# Mutating a nanobody against a Desulfovibrio WGR domain-containing protein

Target, a WGR domain-containing protein from Desulfovibrio: MTYDLPDQSTSGKFWIGEARPEGLMLHWGKQGTSGQQRFIPADKCESNNAVLELEARAAKKLRDGYVLNTTKSSL

Starting nanobody, numbered sequentially along the chain: QVQLVESGGGLVQPRGSLRLSCAASGFTDYILLMSWYRQAPGKEREMVSTIFMYSGITNYSDSVKGRFTISRDNAKNTVYLHMNSLKPEDTAVYYCNAFLGLDGPWGQGTQVTVSS

All structures and binding effects described here were computed, not measured.

## Mutant 1

The nanobody received p.Leu32Arg in CDR1, p.Tyr54Arg in CDR2 and p.Phe99Tyr in CDR3. Leu32 had packed against the target's Met1 and Tyr3, and Phe99 against Tyr3 and Leu68. Tyr54 had hydrogen-bonded to target Asn49 and rested on Val51 and Leu52.

The mutant was predicted to bind far worse, with no reliable placement on the target. Making three contact residues more polar at once may have been too disruptive.

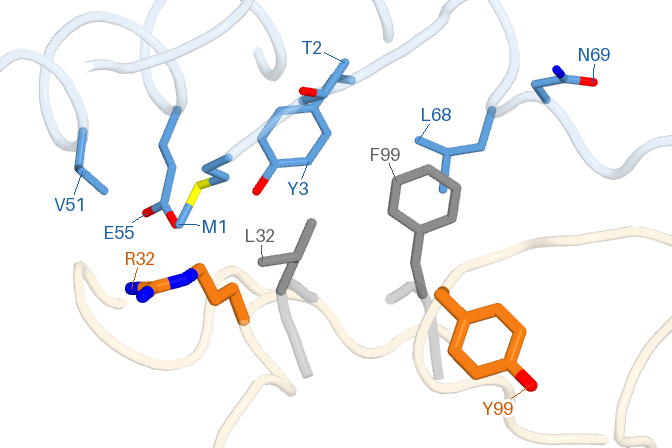
Mutations p.Phe99Tyr and p.Leu32Arg overlaid on the parent's pose near target Met1, Tyr3 and Leu68, with old side chains gray, new ones orange and target residues blue. Throughout, dashed lines are the polar contacts of just the one model drawn; the text follows the consensus of the predictions, so the two can differ.

## Mutant 2

Here p.Tyr54Arg came with p.Thr28Val and p.Met53Ser. Tyr54 had lain against target Asn49, Val51 and Leu52, Met53 had grazed Glu55, and Thr28 in CDR1 had made no lasting contact.

This combination was predicted to strengthen binding and became the parent. Arg54 gave up the Asn49 hydrogen bond, packed against target Val51 and Glu55, and hydrogen-bonded to Glu55 through backbone. The other two positions gained no contacts. A positive charge near the glutamate may have helped, although no salt bridge appeared.

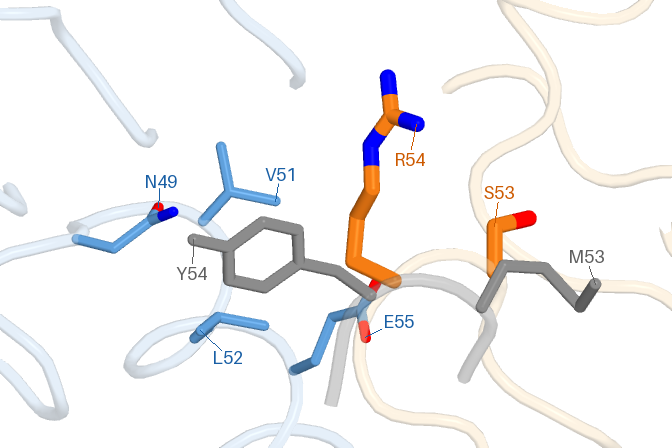
Mutations p.Tyr54Arg and p.Met53Ser beside target Asn49, Val51, Leu52 and Glu55.

## Mutant 3

Next came p.Phe52Arg, p.Ser53Leu and p.Gly101Asn. Phe52 in CDR2 had sat against the target's helical Glu55, Ala58, Ala59 and Leu62. Ser53 had only brushed Glu55, and Gly101 in CDR3 the loop from Asp4 to Pro6.

Binding was predicted to weaken sharply, and no dependable complex emerged. The likeliest cause was losing a ring that fitted this largely nonpolar patch.

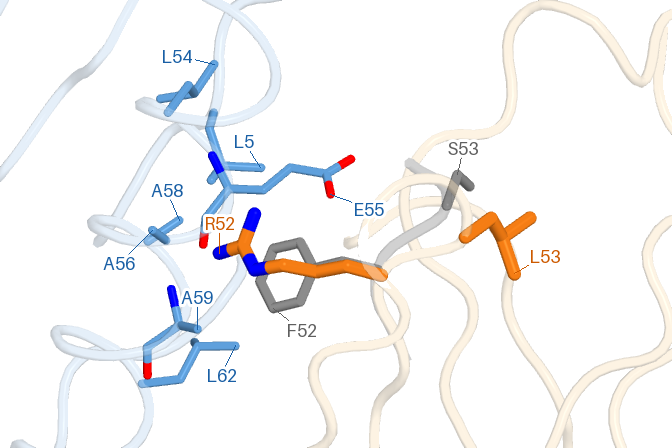
Mutations p.Phe52Arg and p.Ser53Leu overlaid on the parent's pose by target Glu55, Ala58, Ala59 and Leu62.

## Mutant 4

This mutant combined p.Leu32Val, p.Phe52Trp and p.Asp103Thr. Leu32 had touched target Tyr3, Phe52 the helix from Glu55 to Leu62, and Asp103 in CDR3 the target's Thr71.

It was predicted to bind much worse and could not be placed with certainty. Tryptophan may have been too large for the helical patch, or valine too short to reach Tyr3.

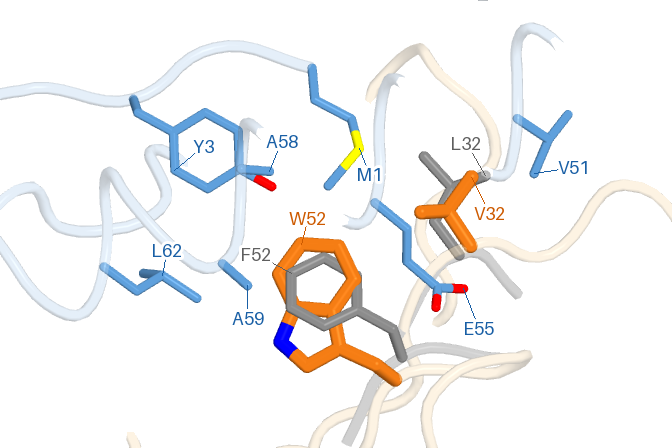
Mutations p.Phe52Trp and p.Leu32Val near target Tyr3, Glu55, Ala59 and Leu62.

## Mutant 5

The mutations were p.Ser55Thr, p.Phe99Tyr and p.Asp103His. Ser55 in CDR2 had hydrogen-bonded to target Glu55 through both side chain and backbone. Phe99 had packed against Leu5, Pro6 and Leu68, and Asp103 against Thr71.

Together they were predicted to weaken binding greatly, leaving the binding mode unresolved. Threonine keeps the hydroxyl, but its extra methyl could have disturbed the close fit to Glu55.

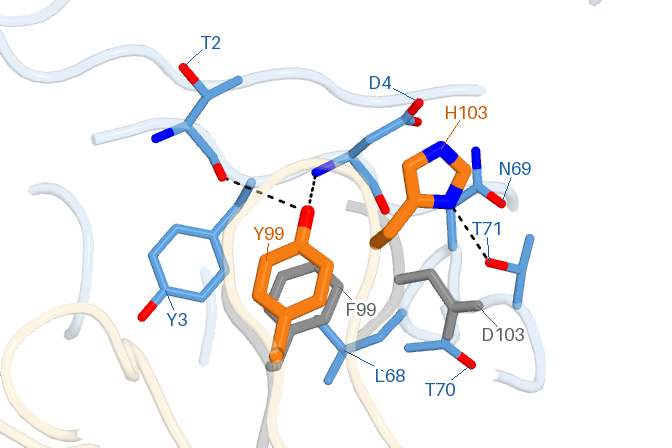
Mutations p.Phe99Tyr and p.Asp103His near target Tyr3, Leu68 and Thr71.

## Mutant 6

Two CDR1 mutations, p.Tyr30Phe and p.Leu33Phe, joined p.Arg54His. Tyr30 had no persistent partner, Leu33 had leaned on target Leu68, and Arg54 had engaged Val51 and Glu55.

The result was predicted to bind far worse, without a trustworthy structure. Histidine lacks arginine's reach and dependable charge, and a ring at position 33 may have crowded the interface.

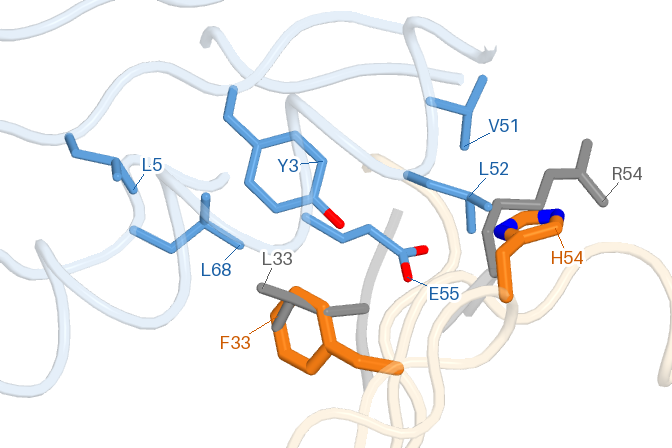
Mutations p.Arg54His and p.Leu33Phe near target Val51, Glu55 and Leu68.

## Mutant 7

This mutant paired p.Leu32Arg with p.Asp103Ser. Leu32 had rested on target Tyr3, and Asp103 on Thr71.

The pair was predicted to bind far better and was carried forward. Arg32 still packed against Tyr3, but added a salt bridge to target Asp4 and a hydrogen bond to its backbone. Ser103 only skimmed Thr71. Nanobody Leu33 and Phe99 left target Leu68, while Leu33 gained Pro6, Phe52 gained Leu5 and Arg54 gained Tyr3. Arginine probably suited this loop because its long stem could cover the tyrosine while its charged tip met the aspartate. Removing Asp103's negative charge may also have contributed.

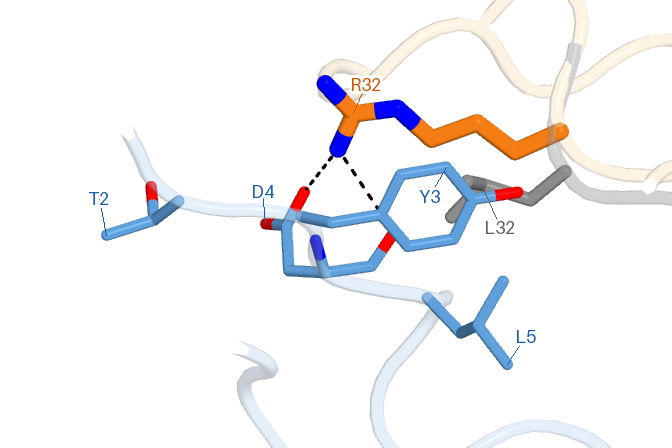
Mutation p.Leu32Arg beside target Thr2, Tyr3, Asp4 and Leu5.

## Mutant 8

To that parent were added p.Met34Thr, p.Phe99Tyr and p.Gly104Ser. Phe99 now lay along target Asp4, Leu5 and Pro6, whereas neither Met34 in CDR1 nor Gly104 in CDR3 had a regular contact.

Binding was predicted to strengthen, making this the new parent. Tyr99 kept the ring's packing, reached target Lys72 and hydrogen-bonded to Asp4. Ser104 grazed Ser73, and Thr34 stayed clear. The added hydroxyl was the most plausible benefit. It had not rescued mutants 1 and 5, perhaps because their other mutations outweighed it or because the ring first had to settle beside Asp4.

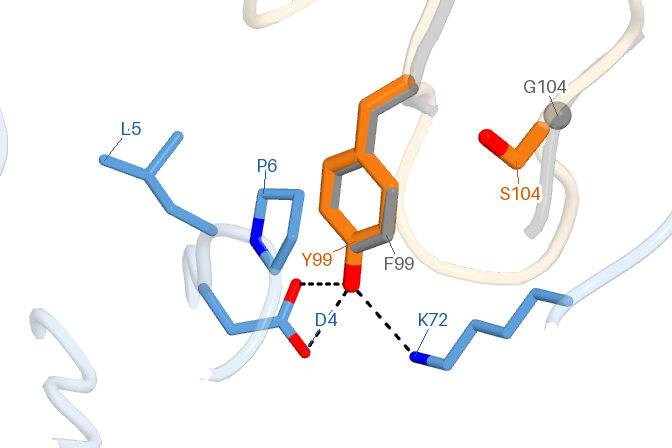
Mutations p.Phe99Tyr and p.Gly104Ser with target Asp4, Leu5, Pro6 and Lys72.

## Mutant 9

CDR1 alone was altered, by p.Asp29Ser, p.Arg32Met and p.Thr34Ile. Of these, only Arg32 had steadily engaged the target, at Tyr3 and Asp4.

The mutant was predicted to bind much worse. Met32 retained Tyr3 but made neither bond to Asp4, and nanobody Leu33 lost target Leu5 and Pro6. A new hydrogen bond from Asn59 to target Arg63 did not compensate. Length without charge seemed insufficient at position 32.

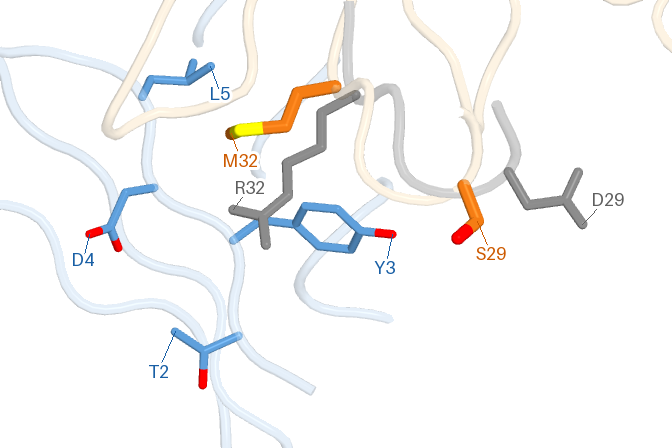
Mutations p.Arg32Met and p.Asp29Ser near target Tyr3, Asp4 and Leu5.

## Mutant 10

Two aromatic residues came in with p.Arg32Trp and p.Ser104Tyr. Arg32 had held target Tyr3 and Asp4, while Ser104 had lightly touched Ser73.

These were predicted to weaken binding severely. Trp32 left the loop and merely brushed target Leu54 and Glu55, and nanobody Arg54 lost Tyr3. Tyr104 packed against target Thr70, apparently a poor exchange for the salt bridge.

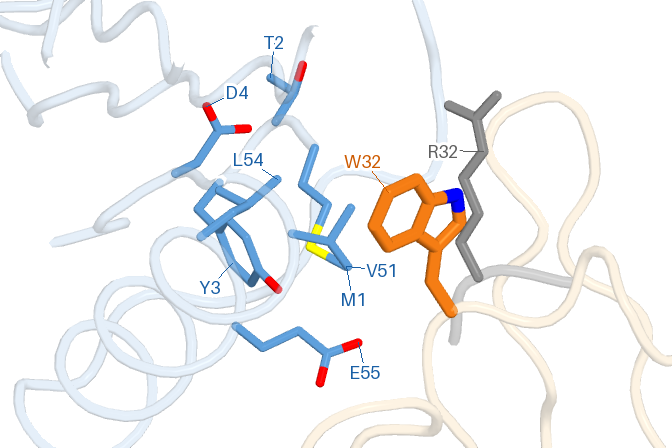
Mutation p.Arg32Trp among target Tyr3, Asp4, Leu54 and Glu55.

## Mutant 11

The next set was p.Phe52Ser, p.Arg54Asp and p.Pro105Trp. Phe52 had spanned target Leu5 and the helical patch, Arg54 had met Tyr3, Val51 and Glu55, and Pro105 in CDR3 had no stable contact.

This mutant was predicted to bind far worse, and its position on the target was uncertain. Serine probably left the patch uncovered, while aspartate would have brought a like charge toward Glu55.

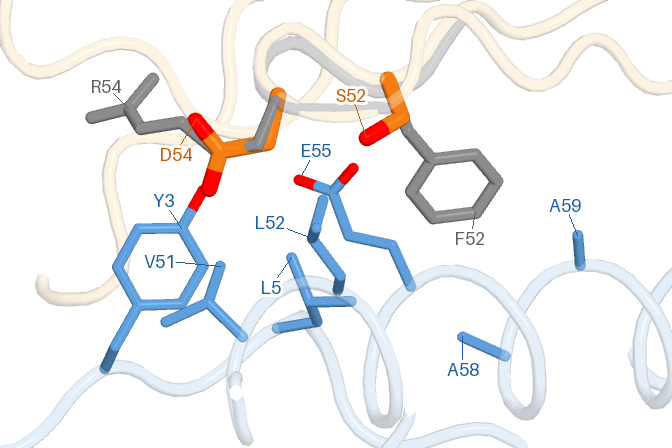
Mutations p.Arg54Asp and p.Phe52Ser overlaid on the parent's pose near target Val51, Glu55, Ala58 and Ala59.

## Mutant 12

Here p.Phe52Tyr accompanied p.Gly101Asp and p.Ser104Leu. Phe52 had packed against target Leu5, Glu55, Ala58, Ala59 and Leu62. Gly101 had skimmed Asp4 and Lys72, and Ser104 had skimmed Ser73.

Binding was predicted to weaken greatly, with no credible arrangement of the complex. The nonpolar patch may have had no room or partner for a hydroxyl, and Asp101 could have repelled target Asp4.

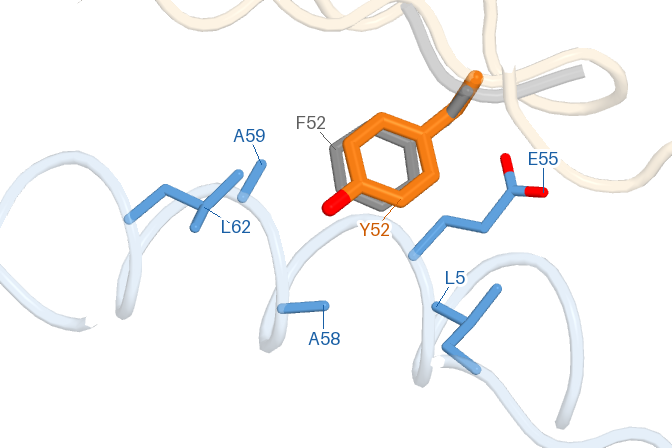
Mutation p.Phe52Tyr overlaid on the parent's pose among target Leu5, Glu55, Ala58, Ala59 and Leu62.

## Mutant 13

Three starting residues returned with p.Arg32Leu, p.Ser53Met and p.Tyr99Phe. Arg32 and Tyr99 had both bonded to target Asp4, and Ser53 had grazed Glu55.

The reversion was predicted to bind much worse. Leu32 went back to target Met1 and Tyr3, and Phe99 to Tyr3 and Leu68, while Met53 still only brushed Glu55. Neither nonpolar replacement could bond to the Asp4 carboxylate, which probably explained the loss.

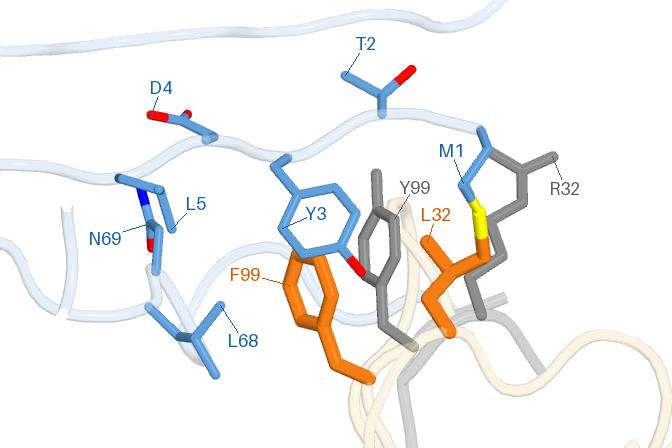
Mutations p.Tyr99Phe and p.Arg32Leu near target Met1, Tyr3, Asp4 and Leu68.

## Mutant 14

This mutant carried p.Asn59Leu, p.Tyr99Asp and p.Ser103Thr. Asn59 in CDR2 had touched target Leu62, Tyr99 had engaged Asp4 through Pro6 and Lys72, and Ser103 had just reached Ser73.

It was predicted to bind far worse, and the nanobody shifted on the target. Leu59 packed more broadly, against target Ala59, Leu62 and Arg63, but Asp99 touched only Leu68 and Thr103 lost contact. Arg32, though unchanged, lost both bonds to Asp4, suggesting that the missing ring or new negative charge had displaced its partner.

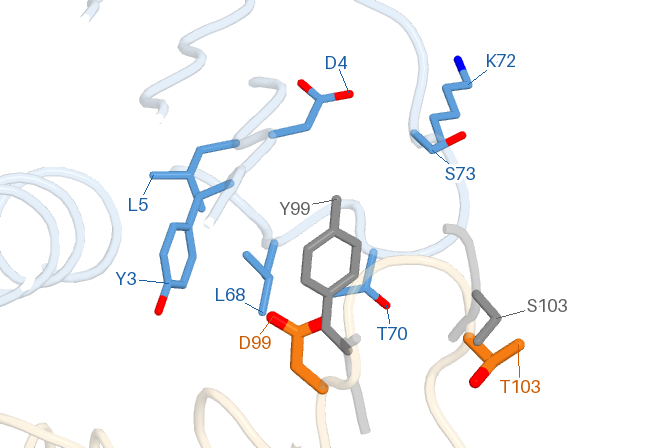
Mutations p.Tyr99Asp and p.Ser103Thr near target Asp4, Leu68, Lys72 and Ser73.

## Mutant 15

CDR2 received p.Ser53Asn, p.Ser55Pro and p.Ile57Leu. Ser53 had brushed target Glu55, Ser55 had hydrogen-bonded to it twice, and Ile57 had covered Ala56 and Ala59.

The changes were predicted to weaken binding substantially. Pro55 made no lasting contact, Leu57 lay on target Glu55 and Ala59, and Asn53 grazed Tyr3 and Glu55. Nanobody Arg54 traded its usual partners for a salt bridge to target Glu46. Proline, lacking both a hydroxyl and a backbone NH, probably released the loop from Glu55.

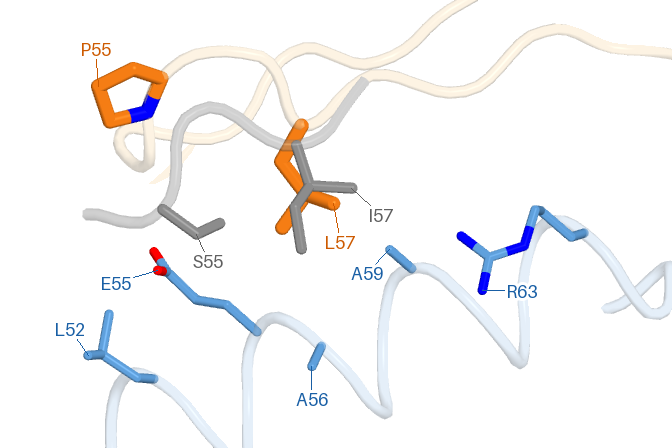
Mutations p.Ile57Leu and p.Ser55Pro beside target Glu55, Ala56 and Ala59.

## Mutant 16

The mutations were p.Arg54Tyr and p.Tyr99Asp. Arg54 had contacted target Tyr3, Val51 and Glu55, and Tyr99 had hydrogen-bonded to Asp4 while packing along its loop.

This pair was predicted to bind much worse. Tyr54 rested on target Val51 and Leu52 and kept the backbone bond to Glu55, but Asp99 hardly reached Tyr3 and Leu68. As in mutant 14, Arg32 lost Asp4, pointing to the shared aspartate as a likely cause.

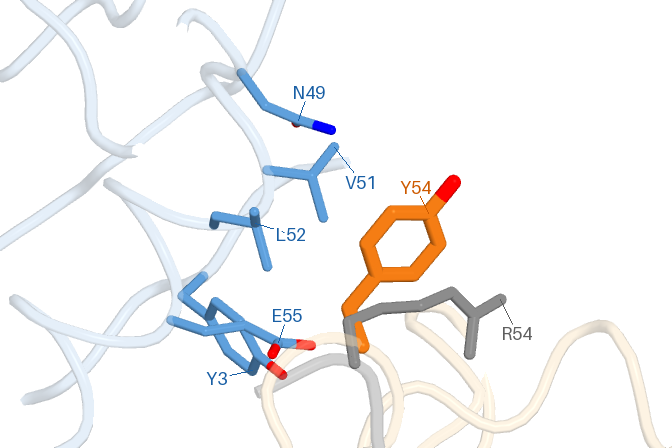
Mutation p.Arg54Tyr near target Tyr3, Val51, Leu52 and Glu55.

## Mutant 17

Another CDR2 set comprised p.Phe52Leu, p.Ser55His and p.Ile57Pro. All three old residues had lain on the target helix: Phe52 from Glu55 to Leu62, Ser55 at Glu55, and Ile57 on Ala56 and Ala59.

Binding was predicted to weaken drastically, and no convincing complex formed. A smaller hydrophobe, a lost hydroxyl and a constrained backbone could each have spoiled the fit.

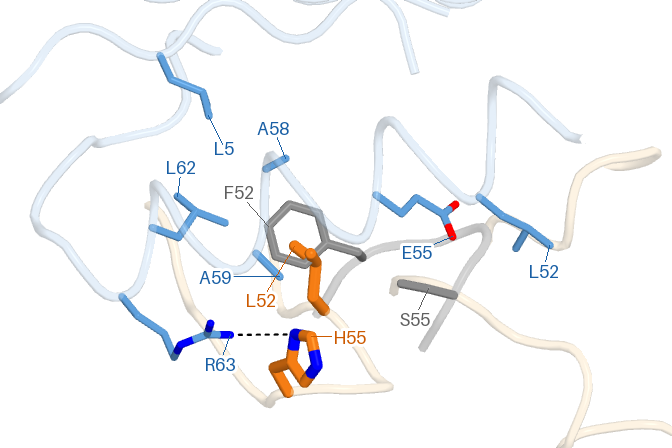
Mutations p.Phe52Leu and p.Ser55His near target Glu55, Ala58, Ala59 and Leu62.

## Mutant 18

This mutant combined p.Arg32Gly, p.Arg54Lys and p.Gly56His. Arg32 had held target Tyr3 and Asp4, Arg54 had met Tyr3, Val51 and Glu55, and Gly56 in CDR2 had grazed Glu55.

It was predicted to bind far worse, in a shifted orientation. Lys54 preserved the Val51 and Glu55 contacts, while His56 had no steady partner. Gly32 made only a backbone hydrogen bond to target Tyr3, so losing Asp4 was again the likeliest explanation.

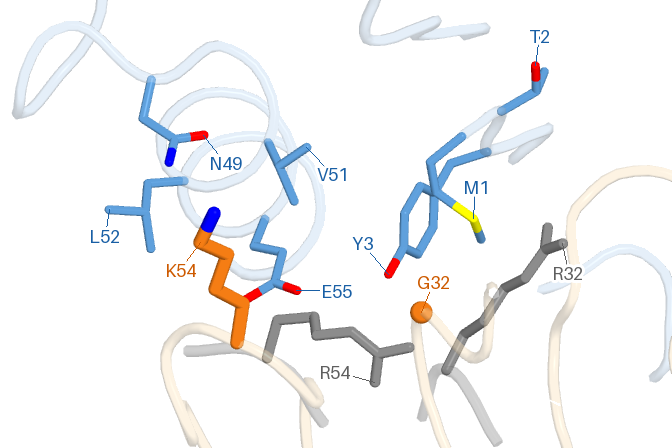
Mutations p.Arg54Lys and p.Arg32Gly near target Tyr3, Val51 and Glu55.

## The resulting design

Mutant 8 was the best overall, with a confidently modelled interface, and was predicted to bind far better than the starting nanobody. It carried p.Thr28Val, p.Leu32Arg, p.Met34Thr, p.Met53Ser, p.Tyr54Arg, p.Phe99Tyr, p.Asp103Ser and p.Gly104Ser.

Its sequence: QVQLVESGGGLVQPRGSLRLSCAASGFVDYIRLTSWYRQAPGKEREMVSTIFSRSGITNYSDSVKGRFTISRDNAKNTVYLHMNSLKPEDTAVYYCNAYLGLSSPWGQGTQVTVSS

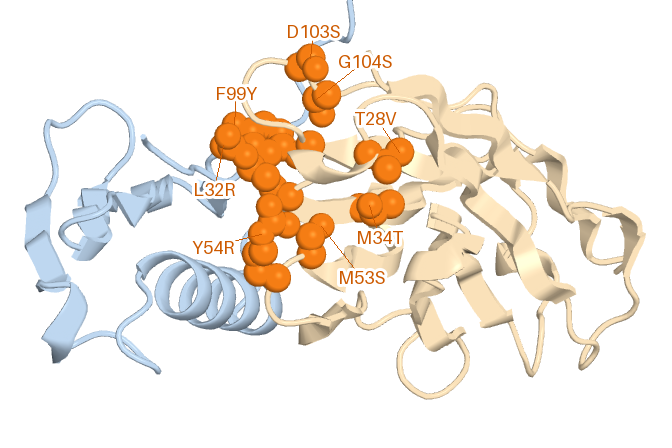
The final complex, with the target pale blue, the nanobody pale orange and side chains that differ from the start as orange spheres.

## What the target wanted

The predictions favored gripping two neighboring surfaces, although no mutation was tested alone. At the target's N-terminal loop, they favored arginine at nanobody position 32 and tyrosine at 99, each combining packing with a polar bond to Asp4. Leu33 covered target Leu5, Pro6 and Leu68, and framework Tyr37 and Trp106 rested on target Thr70.

On the target helix, they favored nanobody Phe52 against Ala58, Ala59 and Leu62, supported by hydrophobic Ile57. Target Glu55 was best served by the small hydroxyl side chain of Ser55 and the long, basic Arg54 beside it.

The predictions argued against replacing Phe52, since every such mutant lost a reliable binding mode, even with another aromatic. They also disfavored mutants that removed Arg32's charge, replaced Ser55, put proline in CDR2, or placed an acidic residue near target Asp4 or Glu55.